Tuning a minibinder against a Noctuidae AMP-dependent synthetase/ligase domain-containing protein

The surface covered by this binder combines an exposed strand edge, a neighbouring helical patch rich in aromatic residues, and several loops. It belongs to an AMP-dependent synthetase/ligase domain-containing protein from Noctuidae, and the sequence here may be just one domain of it.

Target sequence: MEVRDRPLGHLFFEHMLNRPNAICQIDAATGKSETNASVLSRSIRLARCLRQFGAKPGDVLALNGKNHLDLHIPYYAALLNGMPIVGVDPMLKFEEIKKLFKLTTPKIAFCQCEHFTEAVAELGLDTRIVTFTDGKYSMENFIREFDEKDRKEFR

Starting minibinder, 93 residues: SSDDDEDVRELAEIIVEYLRRMMDRIDSDSIVRFLREYAYVRSVSENGNLLIILAIYKNNLIQIMVAYGGGNAILFLTPIPVSEEELRRIMRR

Here is the predicted structure of the unmutated complex.
């Protein structure tokens, strides 16, 4: 089947390029939407930052958070980089989160706030924590850090 | 083209209306059962709070992703480009 002969991520991004103004995502509560062009641009930029951070194909990206329009950007970035994705149910209890992280050993985790840092520390993991909320560990600061590093390294 | 984009938007509106009605009681089985009333569901997978459905709606092969929980849901729709011949082959089953 043609879909199986090509990576699904490649087919999705090909569509986003061909239909830049079409709807990509909708927040059910607010009705706010985002186009393919916007999602693709943000996803490519994050994918680049992940590679500069040191993520390799096969490294696990954990994804957790309340639902908003930023939530799936790491999902598409992981597809671009060949990173397996682990969705972490926001209702999981701390012990369940620890078991999942022990099993999957994520390279990086995108989450609503930094509440997973204790689990990472208890398990002795090197998992990078990135938050969707503002602050020290925010996705915005992660992107800023590795965008600047990338530019410096290519002088 | 513009007709395909309208069909995808139409499906999005159908799903969003369902999600709004059921937001505090959403589960994956209920979403899939609802979607089967409007579309041919080819596959379903779940990864934590991410429900991923591959479905055909009005001759469009679409990846439908629903992130749900915490009193909200985010709907993604990503059409997959396939030929009409490929689509007919898939639908013959």

The binder's fourth strand pairs with the backbone of target Cys24, Ile26 and Ala28, while side chains from its sheet rest on target Phe12, His72, Tyr75 and Tyr76. All structures here are modelled, and each effect on binding is a computed judgement of the predicted interface, with nothing measured. Every mutation is in the binder and is made on the reference, meaning the best design so far.

With p.Met23Glu, in the loop after the first helix, computed binding goes down, so the starting design stays the reference. Met23 lies against target Ala28 and Ala29, whereas the mutant cannot be placed reliably. A charge may be a poor partner for those small nonpolar residues, but there is no dependable structure to confirm it.

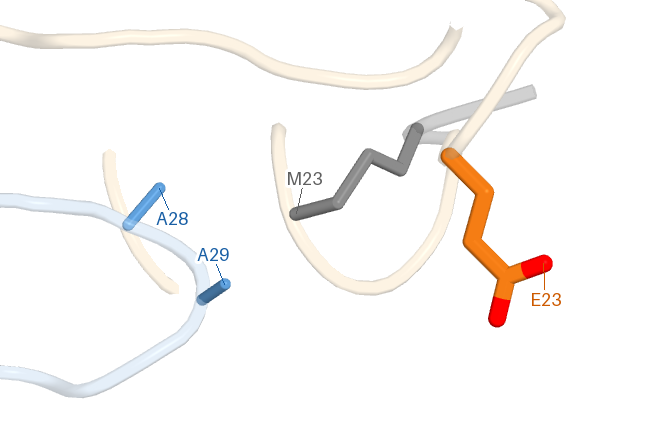
Close-up of p.Met23Glu laid onto the earlier design's pose, with the old side chain in gray, the new one in orange, and target Ala28 and Ala29 in blue. The close-ups each come from a single predicted structure, whose polar contacts are dashed; only those that persist from model to model count as bonds in the text.

The fourth-strand mutant p.Phe76Ser is predicted to bind far better and becomes the reference. The phenylalanine sits among target Cys24, Gln25, His72 and Tyr76; the serine instead hydrogen bonds to target Tyr76. Binder Asn72 also gains contact with target Ala29, and binder Pro81 with target Leu11. The ring probably crowds this partly polar site, and a small hydroxyl group lets the strand settle.

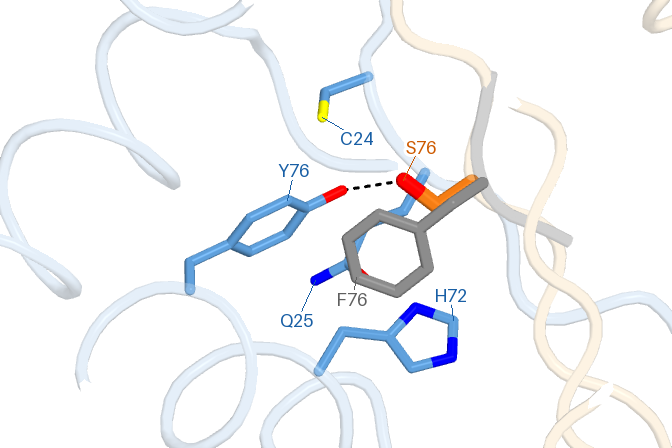
Close-up of p.Phe76Ser with target Cys24, Gln25, His72 and Tyr76.

For p.Asn47Phe, on the first strand, computed binding goes down and the mutation is dropped. Asn47 hydrogen bonds to the backbone of target Ile85 and Gly87 and rests against Val86 between them. Phenylalanine only grazes this stretch. Its ring cannot make those bonds, which likely accounts for the loss.

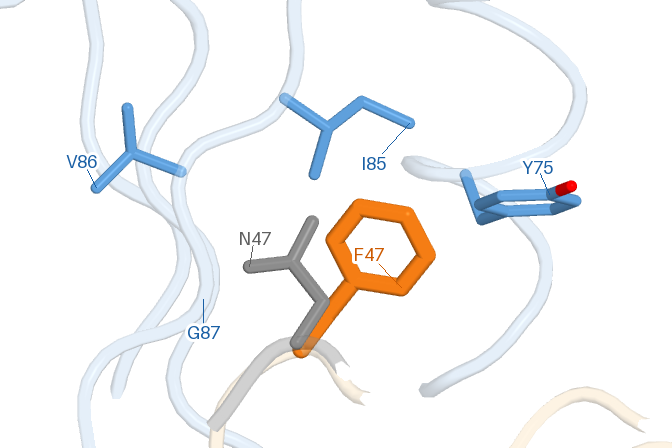
The p.Asn47Phe site beside target Tyr75, Ile85, Val86 and Gly87.

On the fourth strand, p.Asn72Ser leaves computed binding about the same, and the reference stands. Asn72 hydrogen bonds to target Asp27 and the backbone of target Ala29. Serine bonds to target Asn67 instead, so one polar arrangement seems to substitute for another.

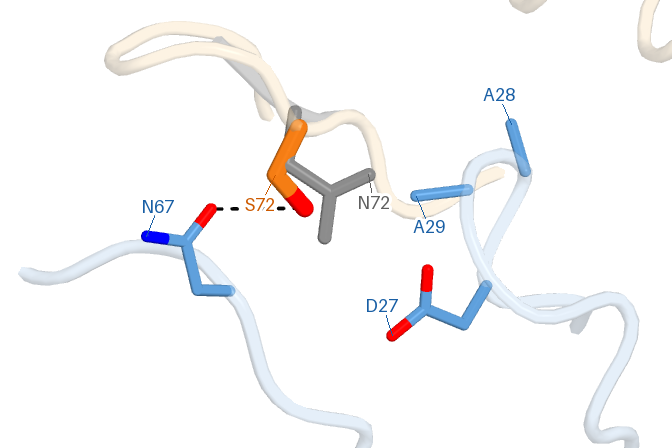
View of p.Asn72Ser with target Asp27, Ala28, Ala29 and Asn67.

Next door, p.Ala73Met is predicted to bind about as well as the reference and is not kept. The backbone pairing with target Ala28 survives, and the methionine adds contact with target Ala28 and Ala29. However, binder Met23 loses its hold on those same alanines, which suggests that one methionine merely displaces the other.

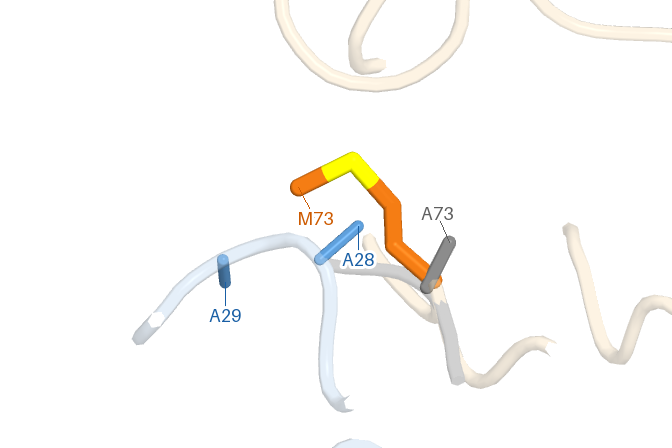
Close-up of p.Ala73Met with target Ala28 and Ala29.

The mutant p.Ile80Trp, in the loop after the fourth strand, is predicted to bind worse and is set aside. Isoleucine touches Leu8, Leu11 and Phe12 on a target helix, while tryptophan reaches only Leu8 and Phe12. The large, rigid indole may fit awkwardly here despite being hydrophobic.

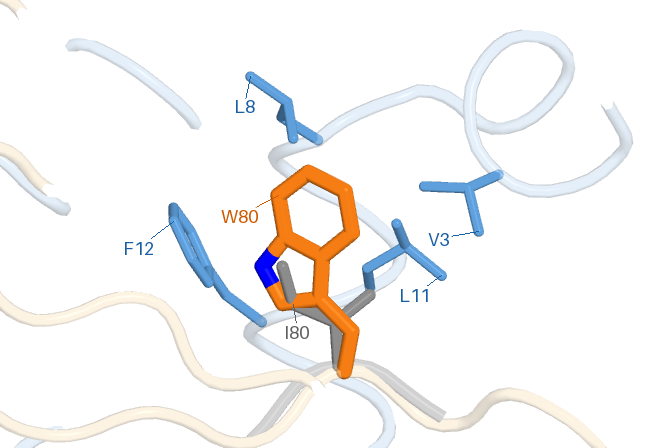
The p.Ile80Trp site with target Val3, Leu8, Leu11 and Phe12.

With p.Leu75Asp, in the fourth strand, computed binding goes down sharply, so leucine stays. Leu75 pairs through its backbone with target Ile26, and the mutant has no trustworthy bound arrangement. Aspartate is a poor strand former and brings a charge, either of which could upset the pairing.

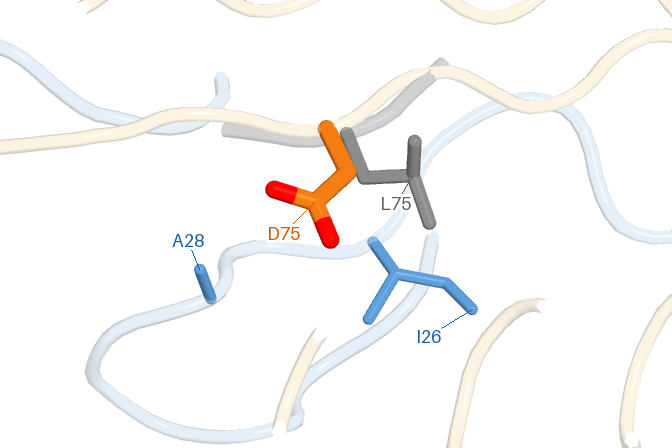
View of p.Leu75Asp with target Ile26 and Ala28.

In the first helix, p.Val16His is predicted to bind far worse and is discarded. Valine rests on target Ile26. Histidine keeps that contact and also touches target Ala28, bonding to its backbone, but binder Leu19 and Arg20 lose their own contacts with that alanine. The larger, more polar ring appears to intrude at its neighbours' expense.

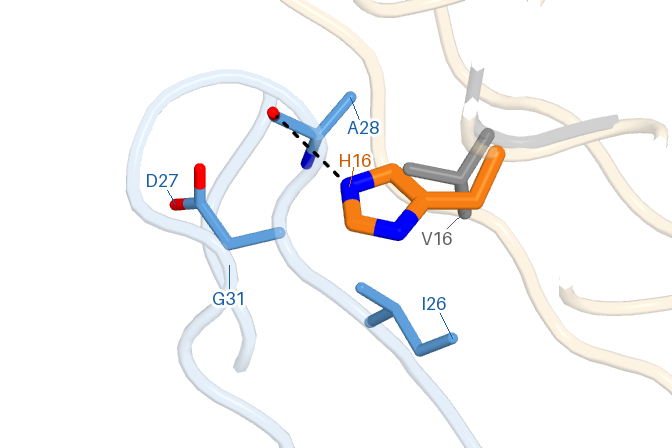
Close-up of p.Val16His with target Ile26, Asp27, Ala28 and Gly31.

The loop mutation p.Pro81Lys sends computed binding far down and is not carried forward. Proline sits against target Leu11, whereas lysine only brushes target Arg6. Binder Ile90 also loses target Met1. Proline plausibly supplies both a nonpolar contact and the stiffness that holds this loop in position.

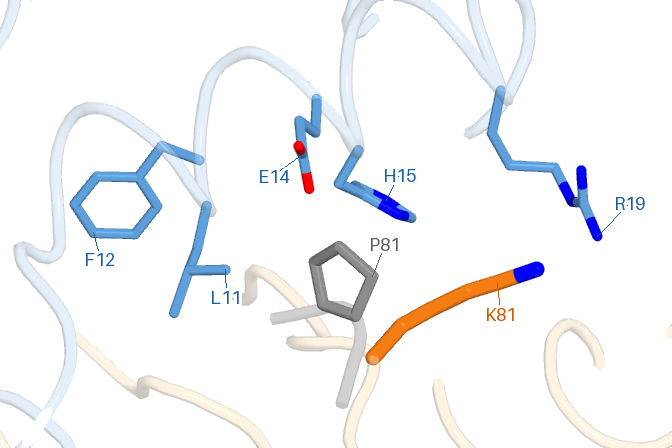
The p.Pro81Lys site with target Leu11, Phe12, Glu14, His15 and Arg19.

Back on the fourth strand, p.Leu75Glu is predicted to bind far worse, and leucine again stays. The backbone pairing with target Ile26 persists, so the local contacts do not explain the drop. Taken with the aspartate result, it suggests that a negative charge is costly here, or that leucine helps support the binder's own fold.

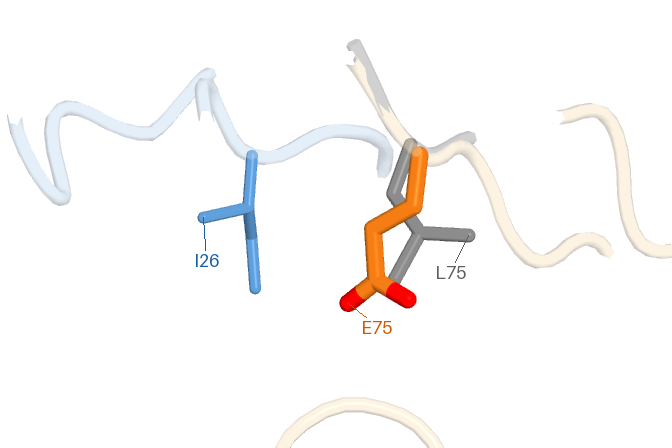
View of p.Leu75Glu with target Ile26.

With p.Asn49Gln, in the loop before the second strand, computed binding goes up, and the mutation joins p.Phe76Ser in the reference. Both amides hydrogen bond to the backbone of target Gly65, but glutamine trades contact with target Pro90 for a bond to target Asn67. Its extra reach probably helps. Binder Ser76 also switches its bonding from target Tyr76 to target Gln25 and His72, so the benefit may not be entirely local.

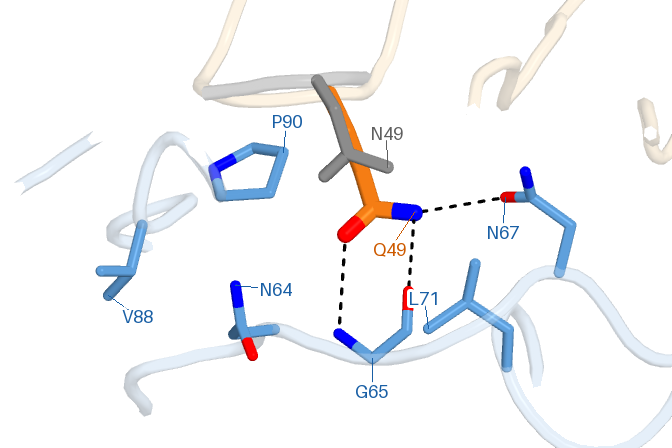
Close-up of p.Asn49Gln with target Gly65, Asn67, Leu71 and Pro90.

The third-strand mutant p.Ala67Ser is predicted to bind better and takes over as the reference. Alanine already touches target His72; serine preserves that contact and adds a hydrogen bond to it. Binder Asn47 also picks up contact with target Val86. The hydroxyl seems to give the histidine a polar partner with very little added bulk.

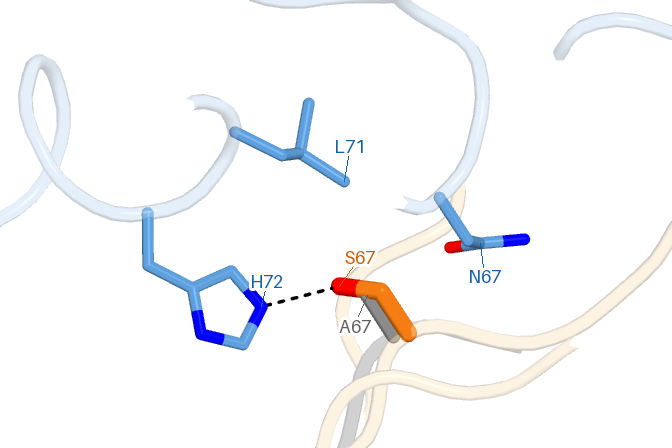
The p.Ala67Ser site with target Asn67, Leu71 and His72.

For p.Asn72Thr, computed binding is essentially unchanged, so asparagine remains. Threonine retains the bonds to target Asp27 and the Ala29 backbone, and still touches target Asn67 without bonding to its backbone. Along with the serine result, this points to a position that accepts several small polar residues.

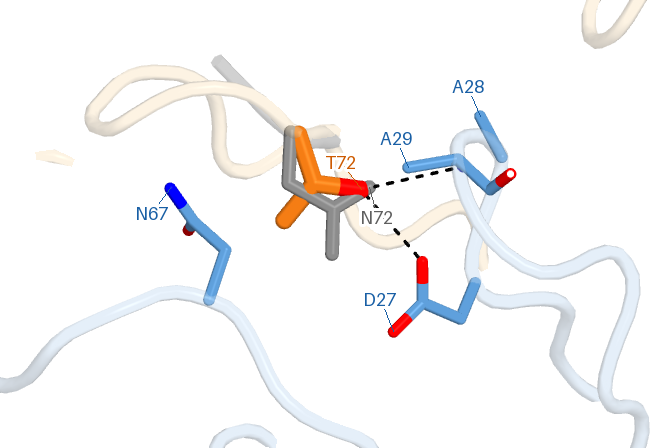
View of p.Asn72Thr with target Asp27, Ala28, Ala29 and Asn67.

With p.Ile74Gln, on the fourth strand, computed binding goes down steeply and the reference is retained. Isoleucine nestles among target Asp27, Asn67, His68, Leu69 and His72. Glutamine bonds to target Gln25 but loses target Asp27 and Asn67, and binder Gln49 and Asn72 lose their bonds to that same asparagine. The pocket apparently favors a branched hydrocarbon, even with so many polar residues around it.

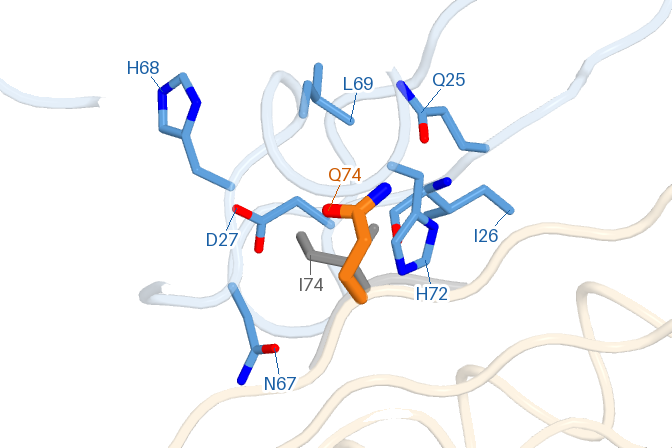
Close-up of p.Ile74Gln with target Gln25, Asp27, Asn67, His68, Leu69 and His72.

The loop mutant p.Ile80Glu is predicted to bind much like the reference and is not adopted. Isoleucine at this stage touches target Leu8 and Leu11, while glutamate lies against target Phe12. Since glutamate gives up Leu11 with no clear penalty, the earlier trouble with tryptophan more likely reflects bulk or shape than that lost contact.

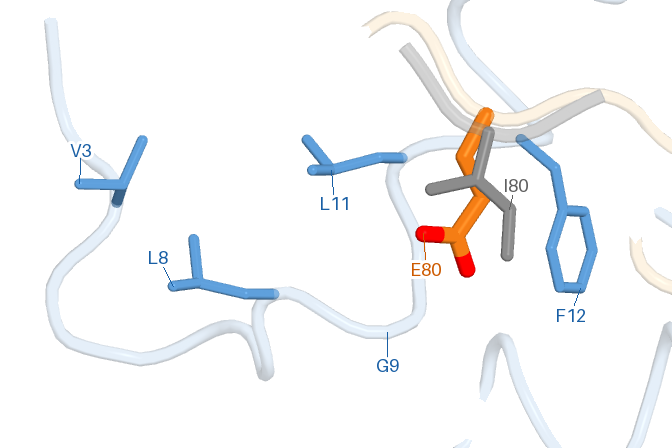
The p.Ile80Glu site with target Val3, Leu8, Leu11 and Phe12.

On the fourth strand, p.Ser76Tyr is predicted to bind far worse, so serine stays. In the current reference, Ser76 hydrogen bonds to target Gln25, His72 and Tyr76. Tyrosine presses against target Gln25 and His72 and still bonds to the histidine, but the binder shifts and its Asn47 loses target Ile85, Val86 and Gly87. As with the original phenylalanine, an aromatic ring looks too large for the site.

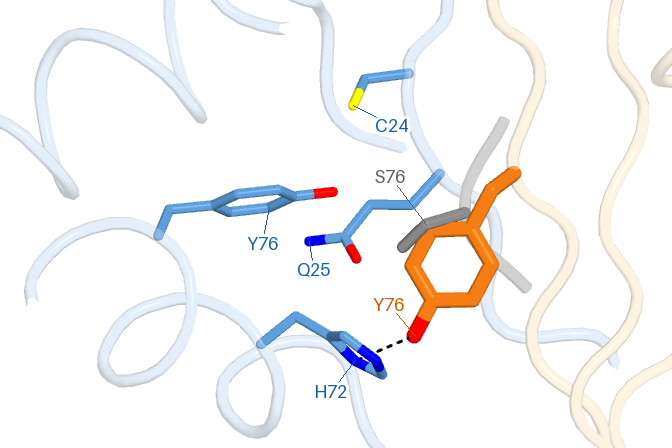
View of p.Ser76Tyr with target Cys24, Gln25, His72 and Tyr76.

In the third helix, p.Glu86Trp leaves computed binding about level and is not kept. Glutamate forms a salt bridge with target Arg4, while tryptophan finds no consistent partner on the target. That bridge therefore seems to contribute little, as is common for charge pairs exposed to water.

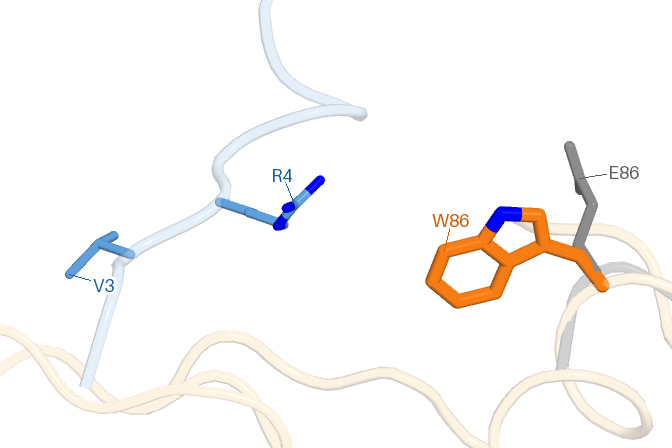
Close-up of p.Glu86Trp with target Val3 and Arg4.

The best design overall carries p.Asn49Gln, p.Ala67Ser and p.Phe76Ser. It is predicted to bind far better than the starting design, and its interface is modelled with confidence.

Final sequence: SSDDDEDVRELAEIIVEYLRRMMDRIDSDSIVRFLREYAYVRSVSENGQLLIILAIYKNNLIQIMVSYGGGNAILSLTPIPVSEEELRRIMRR

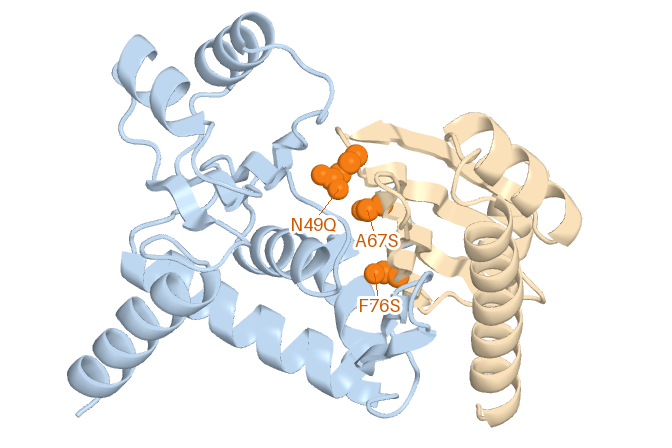
The whole final complex, with the target in pale blue, the binder in pale orange, and side chains that differ from the start as orange spheres.

For this target, the predictions favor a binder strand paired with the backbone of target Cys24, Ile26 and Ala28, supported by nonpolar side chains. Binder Ile74, Leu75, Val16 and Pro81 are the ones to preserve, since the polar or charged replacements tried there all lower computed binding greatly. Binder Met23 is also preferred over glutamate. Binder Leu50, Ile52 and Met65 cover target Tyr75, although no mutant tests their importance.

Around target Gln25, Asn67 and His72, the predictions favor neutral hydrogen-bonding groups of suitable length: serine at binder positions 67 and 76, and glutamine at 49. Binder Asn47 plays a similar role against the backbone of target Ile85 and Gly87. There is more freedom at binder position 72, which accepts serine or threonine, at 80, which accepts glutamate, and at 86, where the salt bridge appears dispensable.

The binder choices that the predictions disfavor are aromatic rings at 76, phenylalanine at 47, tryptophan at 80 and acids at 75. They also argue against adding a hydrogen bond at the cost of the surrounding contacts, as histidine at 16 and glutamine at 74 both do.